Engineer: The target is a universal stress protein from Actinomycetes. Its site combines an exposed strand, a helix face and neighbouring loops, and the binder is a 72-residue miniprotein.

Target sequence: MSVLVFHKPTPEGAEAVRAGAQQAAFFGTTLVVHNVPLDAAEAEEVVALASGAATGAGVEFITVLGPDDGGTGVDEFLAAAAEPGVDLLVLGIRHRTPVGKLILGSTEQQILLDAPRPVLAVKA

Starting binder: SPDVQDLLVKKAEVIEINGIKYFVGVFEDEEGIFHVIFLNDESNEEVSSALAPTEAEADDEVERIKAELANQ

Modelled complex:
């Protein structure tokens, strides 16, 4: 069983990692964070964020995956999402302003349209 | 203010009405209220939205908004 997160280097991407870790911890499952830049320092920050959010929880493993060299990372994420044992997908969204309309970019729309599993959308 | 933090995605589709494409999403918030959102698919700007207390009523709102857009 696992929770998959589509990461972005944005506040809503960080919130998706935090929320995904909390969900994985609540269910005692594996957390997989996709689309993490290949930079080792940023990857370590994502691992630290996920570990901190899951403190005292039953998260069994935390895995961090970089983006595909030739793509946006969305196809790789959706392929992983279709594998057996994936329970939940998590992604970040934002508002144009604090009280404004939702902003769903093309990446977010593609995930929502093609997701083979339930999706939790979180705001920073 | 409507500060929605977590949304469970129930449905997502792209439809075309009178030559215009729309992204249609139905989301359930933490209070169990359903949000219906229509975006212009090209601009990603919200065109219409509605709230509903059940998923079935959210589906009814989707059809109502489709009818409204078709009459433009």
């Amino acid at each position: 069983m696992s929770v998959l997160v589509f990461h972005k280097p944005t506040p809503e991407g960080a919130e998706a990692v935090r929320a995904g870790a909390q969900q994985a911890a609540f269910f005692g499952t594996t957390l997989v964070v996709h689309n993490v830049p290949l930079d080792a320092a940023e990857a370590e920050e994502v691992v630290a964020l996920a570990s901190g959010a899951a403190t005292g929880a039953g998260v069994e493993f935390i895995t961090v995956l970089g983006p595909d060299d030739g793509g946006t990372g969305v196809d790789e994420f959706l392929a992983a999402a279709a594998e057996p044992g994936v329970d939940l997908l998590v992604l970040g969204i934002r508002h144009r302003t604090p009280v404004g309309k939702l902003i769903l970019g093309s990446t977010e729309q593609q995930i929502l349209l093609d997701a083979p599993r339930p999706v939790l959308a979180v705001k920073a | 203010s409507p500060d929605v933090q977590d949304l469970l995605v129930k449905k997502a589709e792209v439809i075309e009405i009178n030559g215009i494409k729309y992204f249609v999403g139905v989301f359930e918030d933490e209070e169990g209220i359903f949000h219906v959102i229509f975006l212009n698919d090209e601009s990603n700007e919200e065109v219409s939205s509605a709230l509903a207390p059940t998923e079935a009523e959210a589906d009814d709102e989707v059809e109502r908004i489709k009818a409204e857009l078709a009459n433009q």

Analyst: All structures and effects here are computed predictions, and real binding may differ. Mutations are always in the binder, and each mutant is compared with the current lead, initially the starting design.

Engineer: Take A12->E with E13->F, on the first strand. A12 rests against target L112 and L113, while E13 grazes L113. Is predicted affinity intact?

Analyst: No, it drops sharply, and no reliable bound arrangement emerges. A charge facing two leucines is a plausible cause, though the mutations are not separated.

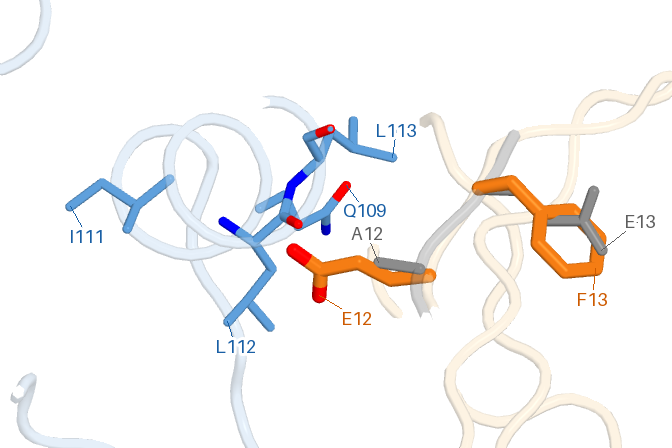
A12->E and E13->F overlaid on the lead's pose, with old side chains gray, new ones orange, and target residues including L112 and L113 blue. The close-ups each come from a single predicted structure, whose polar contacts are dashed; the text follows the consensus of the predictions, so the two can differ.

Engineer: Consider V9->E with A12->I. Near A12's leucine contacts, V9 touches target L112 and V119 and pairs its backbone with V119. Is modelled binding tighter or looser?

Analyst: Much looser, with no dependable placement. Burying glutamate is probably costly, and isoleucine may crowd alanine's space.

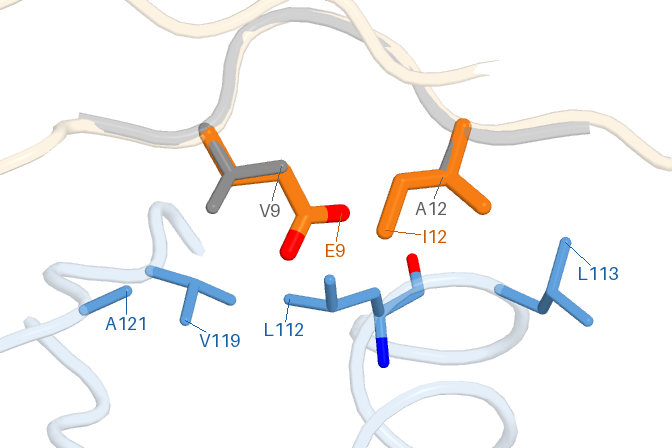
V9->E and A12->I overlaid on the lead's pose, beside target L112, L113 and V119.

Engineer: V14 touches target L113, and E46 lies against target K101. True or false: V14->W with E46->F would cost predicted binding.

Analyst: True, a great deal. Both new rings keep the same partners, so the contacts alone do not explain the loss.

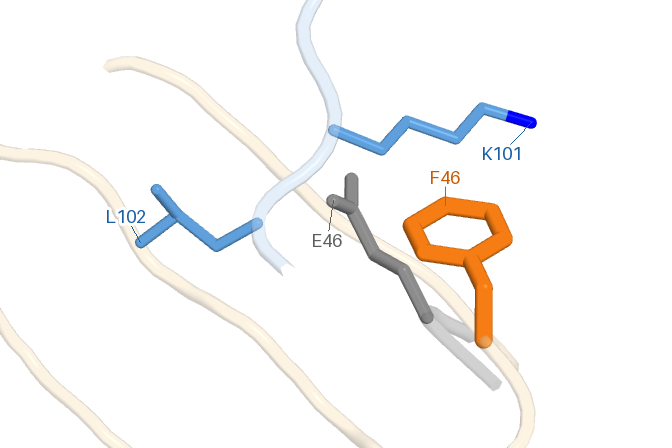
E46->F beside target K101 and L102.

Engineer: F27 contacts target L112, and E45 forms a salt bridge with target R96. Does F27->L with E45->R preserve expected affinity?

Analyst: Yes, roughly, and the lead stays. L27 only grazes target A121, R45 puts like charge near R96, and binder I37 leaves target L102. Binder D6 gains contact with target L120, but why the losses are tolerated is unclear.

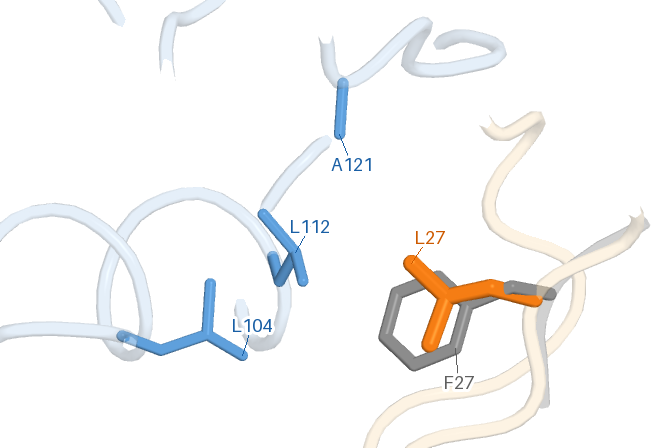
F27->L with target L104, L112 and A121.

Engineer: Q5 pairs its backbone with target K123, and V14 meets target L113. Is Q5->E with V14->I predicted to bind tighter or looser?

Analyst: Neither; it about matches the lead and is not kept. E5 retains the backbone bond and adds packing and a salt bridge with K123, I14 still meets L113, and D6 reaches target L120. The ion pair may barely repay the cost of shedding water.

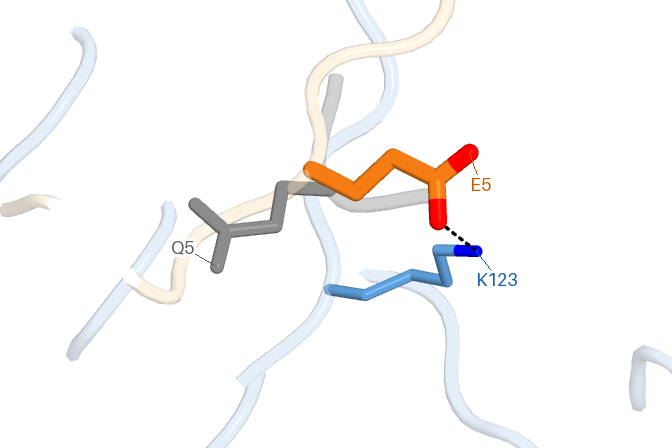
Q5->E beside target K123.

Engineer: F23, on the second strand, nestles among target L104, Q109, L112 and L113, while E46 touches K101. True or false: F23->Y with E46->W would weaken modelled binding.

Analyst: True, severely, and the binder's placement becomes uncertain. Tyrosine's hydroxyl may suit that leucine-rich patch poorly, though tryptophan could contribute.

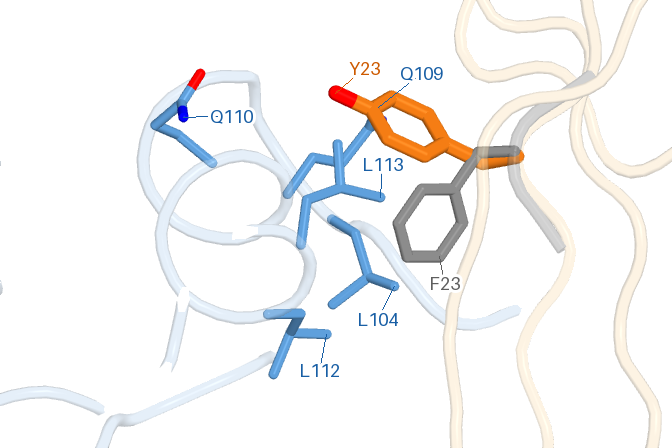
F23->Y overlaid on the lead's pose, among target L104, Q109, L112 and L113.

Engineer: L7 touches target I93 and pairs its backbone with A121. Does L7->S, with E46->Y at the K101 contact, leave predicted affinity intact?

Analyst: No, it drops. The backbone bond and K101 contact survive, and D6 meets target L120, but S7 no longer reaches I93. Lost nonpolar packing is a likely contributor.

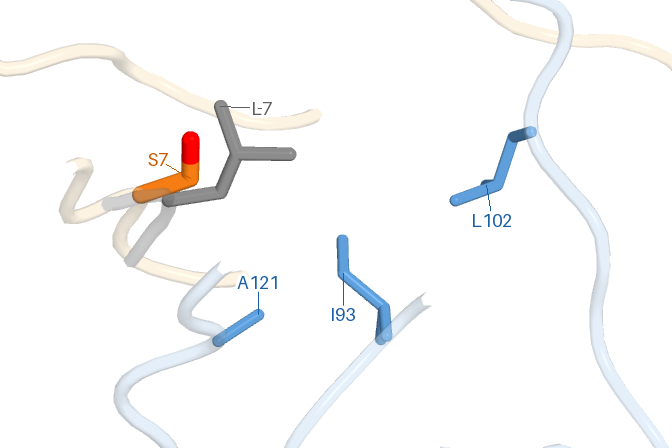
L7->S with target I93, L102 and A121.

Engineer: V9 sits against target L112 and V119, and L39, on the third strand, against L104. Is V9->I with L39->A expected to be tighter or looser?

Analyst: Looser. I9 keeps valine's contacts and D6 gains target L120, but A39 has no consistent partner. That suggests uncovering L104 matters, without clearing isoleucine.

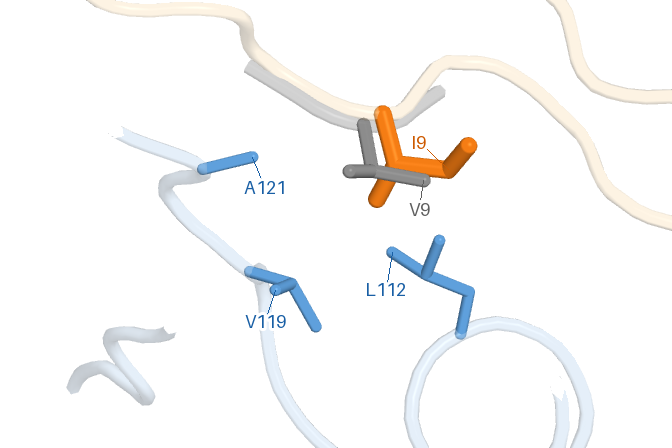
V9->I with target L112, V119 and A121.

Engineer: L8 brushes target V119 and L120, and E46 touches K101. True or false: L8->A with E46->W would cost computed binding.

Analyst: True, heavily, leaving no trustworthy complex. Alanine may weaken the first strand, or tryptophan may fit badly by the target loop.

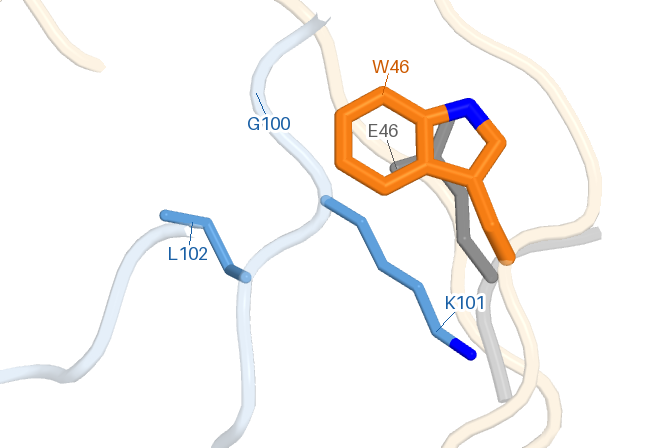
E46->W beside target G100, K101 and L102.

Engineer: V4, in the opening loop, grazes target K123, while F23 occupies the leucine patch. Does predicted affinity survive V4->Q with F23->R?

Analyst: No, it falls steeply, and the docking is unresolved. Arginine's charge among leucines seems the likelier problem.

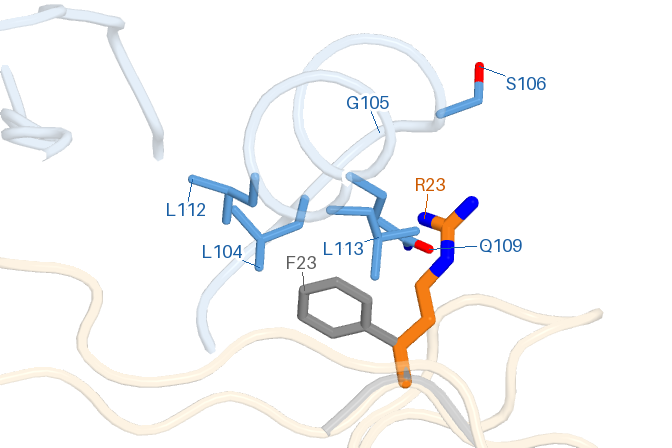
F23->R overlaid on the lead's pose, near target L104, S106, Q109 and L112.

Engineer: L7 contacts target I93, and N44, on the fourth strand, hydrogen-bonds to target Q109. Is L7->I with N44->Y modelled as tighter or looser?

Analyst: Far looser, with no reliable contacts to inspect. Isoleucine branches closer to the backbone and may fit differently, while tyrosine may be too bulky at 44.

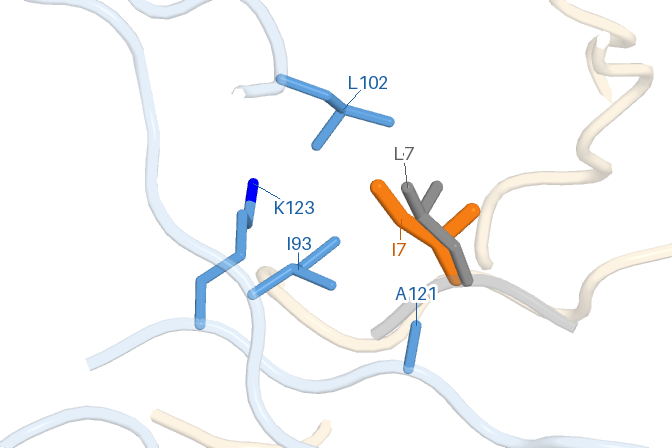
L7->I among target I93, L102, A121 and K123.

Engineer: V9 and F23 both lean on target L112. True or false: V9->M with F23->R would reduce expected binding.

Analyst: True, greatly, and no convincing placement remains. This again fits a penalty for charge at 23, although methionine's share is unknown.

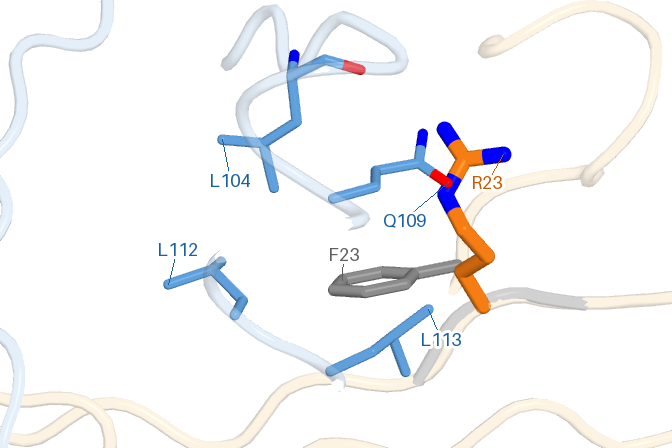
F23->R overlaid on the lead's pose, facing target L104, Q109, L112 and L113.

Engineer: L8 skims target V119 and L120, and V9 bonds to the V119 backbone. Does L8->Y with V9->P leave modelled affinity intact?

Analyst: No, it drops sharply, without a settled pose. Proline lacks the amide hydrogen used in strand pairing and probably distorts this edge.

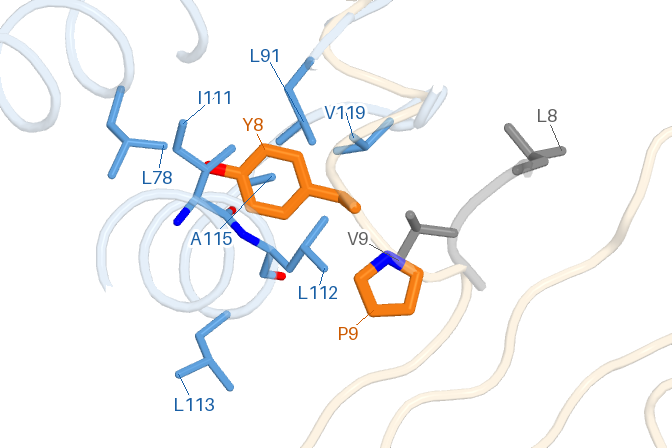
L8->Y and V9->P overlaid on the lead's pose, near target L112, L113 and V119.

Engineer: F27 touches target L112, and E46 touches K101. Is F27->Q with E46->I a tighter or looser binder in the prediction?

Analyst: Much looser, and its position is uncertain. Leucine is tolerated at 27, so glutamine's polarity may hurt, but isoleucine at 46 could too.

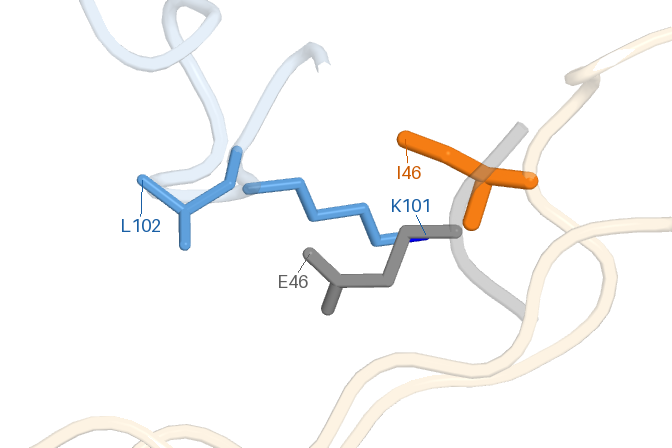
E46->I beside target K101 and L102.

Engineer: Q5 and L7 pair with the backbones of target K123 and A121. True or false: Q5->W with L7->I would sacrifice predicted binding.

Analyst: True, by a wide margin, with no credible docking. Both mutants carrying I7 fare badly, hinting that shape matters there, but each also introduces a large aromatic residue.

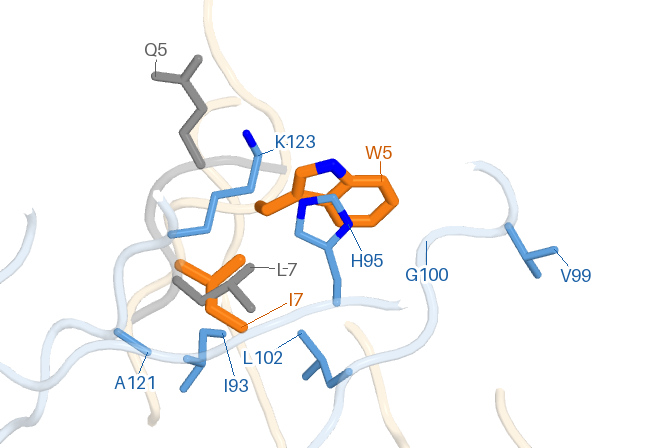
Q5->W and L7->I near target I93, H95, A121 and K123.

Engineer: D41, in a binder loop, grazes target Q109, to which N44 hydrogen-bonds. Does D41->K with N44->G leave expected affinity unchanged?

Analyst: No, predicted affinity actually rises greatly, and this mutant becomes the current lead. K41 makes a hydrogen bond to Q109 involving backbone, and G44 pairs backbone to backbone with target L104. Binder E46 gains hydrogen bonds to the target L102 backbone, and D6 contacts target L120. Glycine's flexibility may let the fourth strand settle along the target loop, though neither mutation can take sole credit.

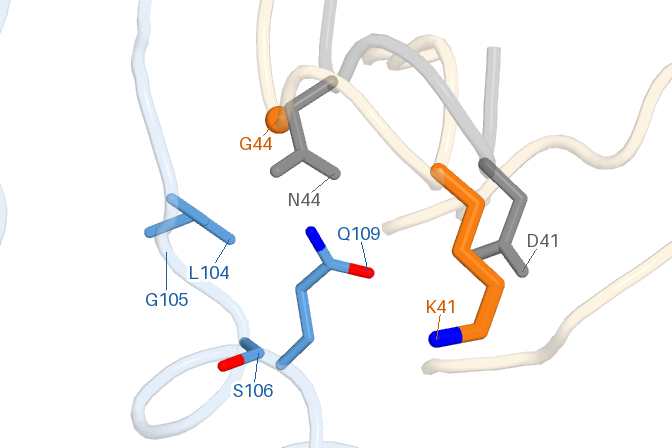
D41->K and N44->G beside target L104, G105, S106 and Q109.

Engineer: G25, on the second strand, has no lasting target contact, and I37, on the third, touches target L102. Against this lead, is G25->L with I37->Y predicted tighter or looser?

Analyst: Tighter, so both carry forward. L25 reaches target L112, while Y37 keeps L102 and hydrogen-bonds to target K123. Binder F27 shifts from target L112 to I93, binder Q5 and L7 engage K123, and binder A12 loses target L113. Leucine plausibly fills a gap while tyrosine combines packing with a polar tip, but their shares are unresolved.

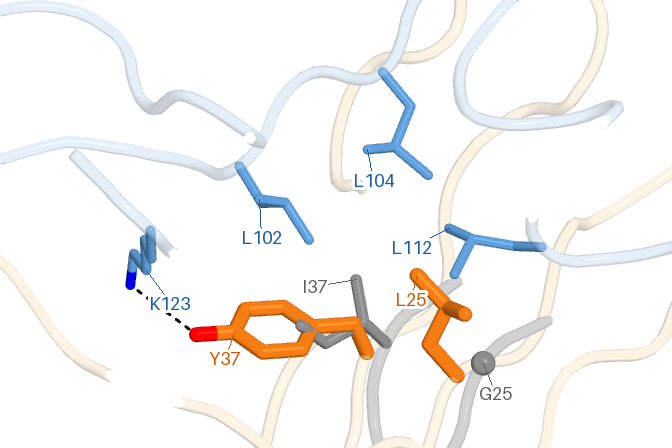
G25->L and I37->Y with target L102, L104, L112 and K123.

Engineer: D6 now touches target L120, and E46 lies against target K101 and L102, bonding to the L102 backbone. True or false: D6->I with E46->Y would cost modelled binding.

Analyst: False; it is roughly retained, and the lead stands. I6 covers target L120 and V122, and binder F27 gains L102, but Y46 keeps only K101. Added packing may offset the lost hydrogen bonds.

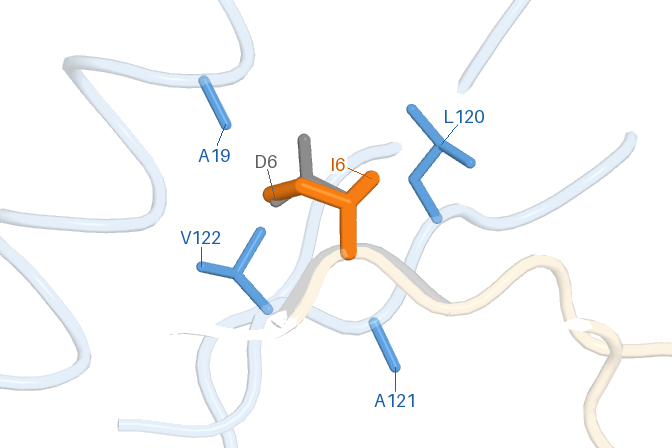
D6->I with target A19, L120, A121 and V122.

Engineer: I15 has no regular target partner, and F27 rests on target I93 and A121. Does I15->V with F27->M keep predicted affinity intact?

Analyst: Yes, it is about the same, and neither is adopted. M27 keeps I93 but not A121, and binder L39 gains target I103. A flexible nonpolar chain apparently can replace the ring.

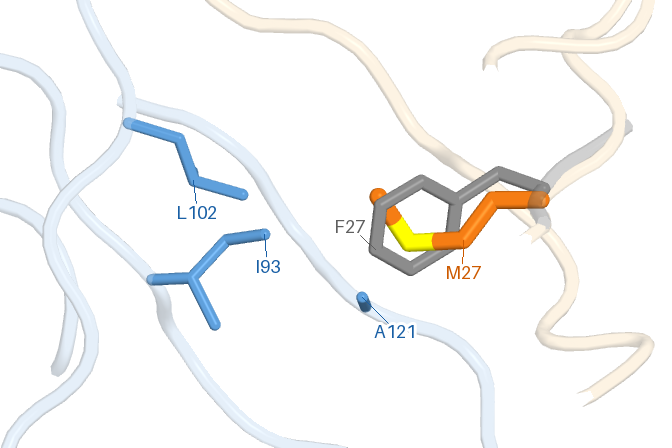
F27->M with target I93, L102 and A121.

Engineer: Which design is best overall?

Analyst: The one carrying G25->L, I37->Y, D41->K and N44->G. It is predicted to bind far better than the start, with a confidently modelled interface.

Final binder: SPDVQDLLVKKAEVIEINGIKYFVLVFEDEEGIFHVYFLNKESGEEVSSALAPTEAEADDEVERIKAELANQ

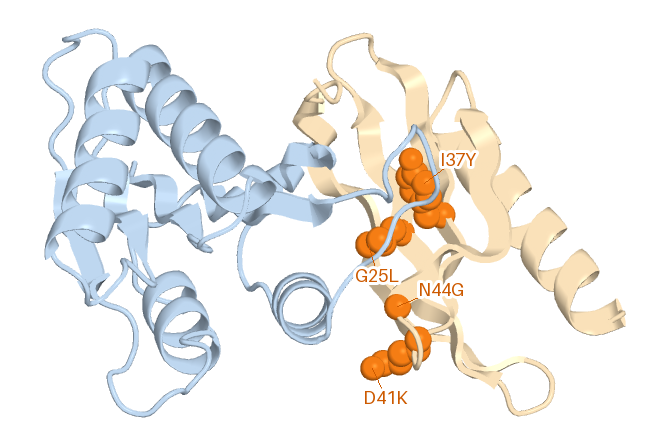
The final complex, with the target pale blue, the binder pale orange and side chains that differ from the start as orange spheres.

Engineer: What does this target want from a binder?

Analyst: The predictions favor backbone pairing on both sides of a nonpolar centre. Binder Q5, L7 and V9 pair with target K123, A121 and V119, while binder G44 and E46 pair with target L104 and L102. They favor leucine at 7, valine at 9, and glycine at 44 together with lysine at 41.

In the centre, binder F23, L25 and L39, flanked by the smaller A12 and V14, cover the target's leucines, and Y37 adds a hydrogen bond to target K123. Position 27 accepts phenylalanine, leucine or methionine in the settings tried. Salt bridges from positions 5 and 45 seem to matter less.

The predictions argue against charge at 9, 12 or 23, a hydroxyl at 23, proline in the pairing strand, isoleucine at 7, and shortening 7 or 39. Glutamate is the safer choice at 46, although one tyrosine mutant holds level. Because every mutant carries two mutations, these single-position preferences remain inferences.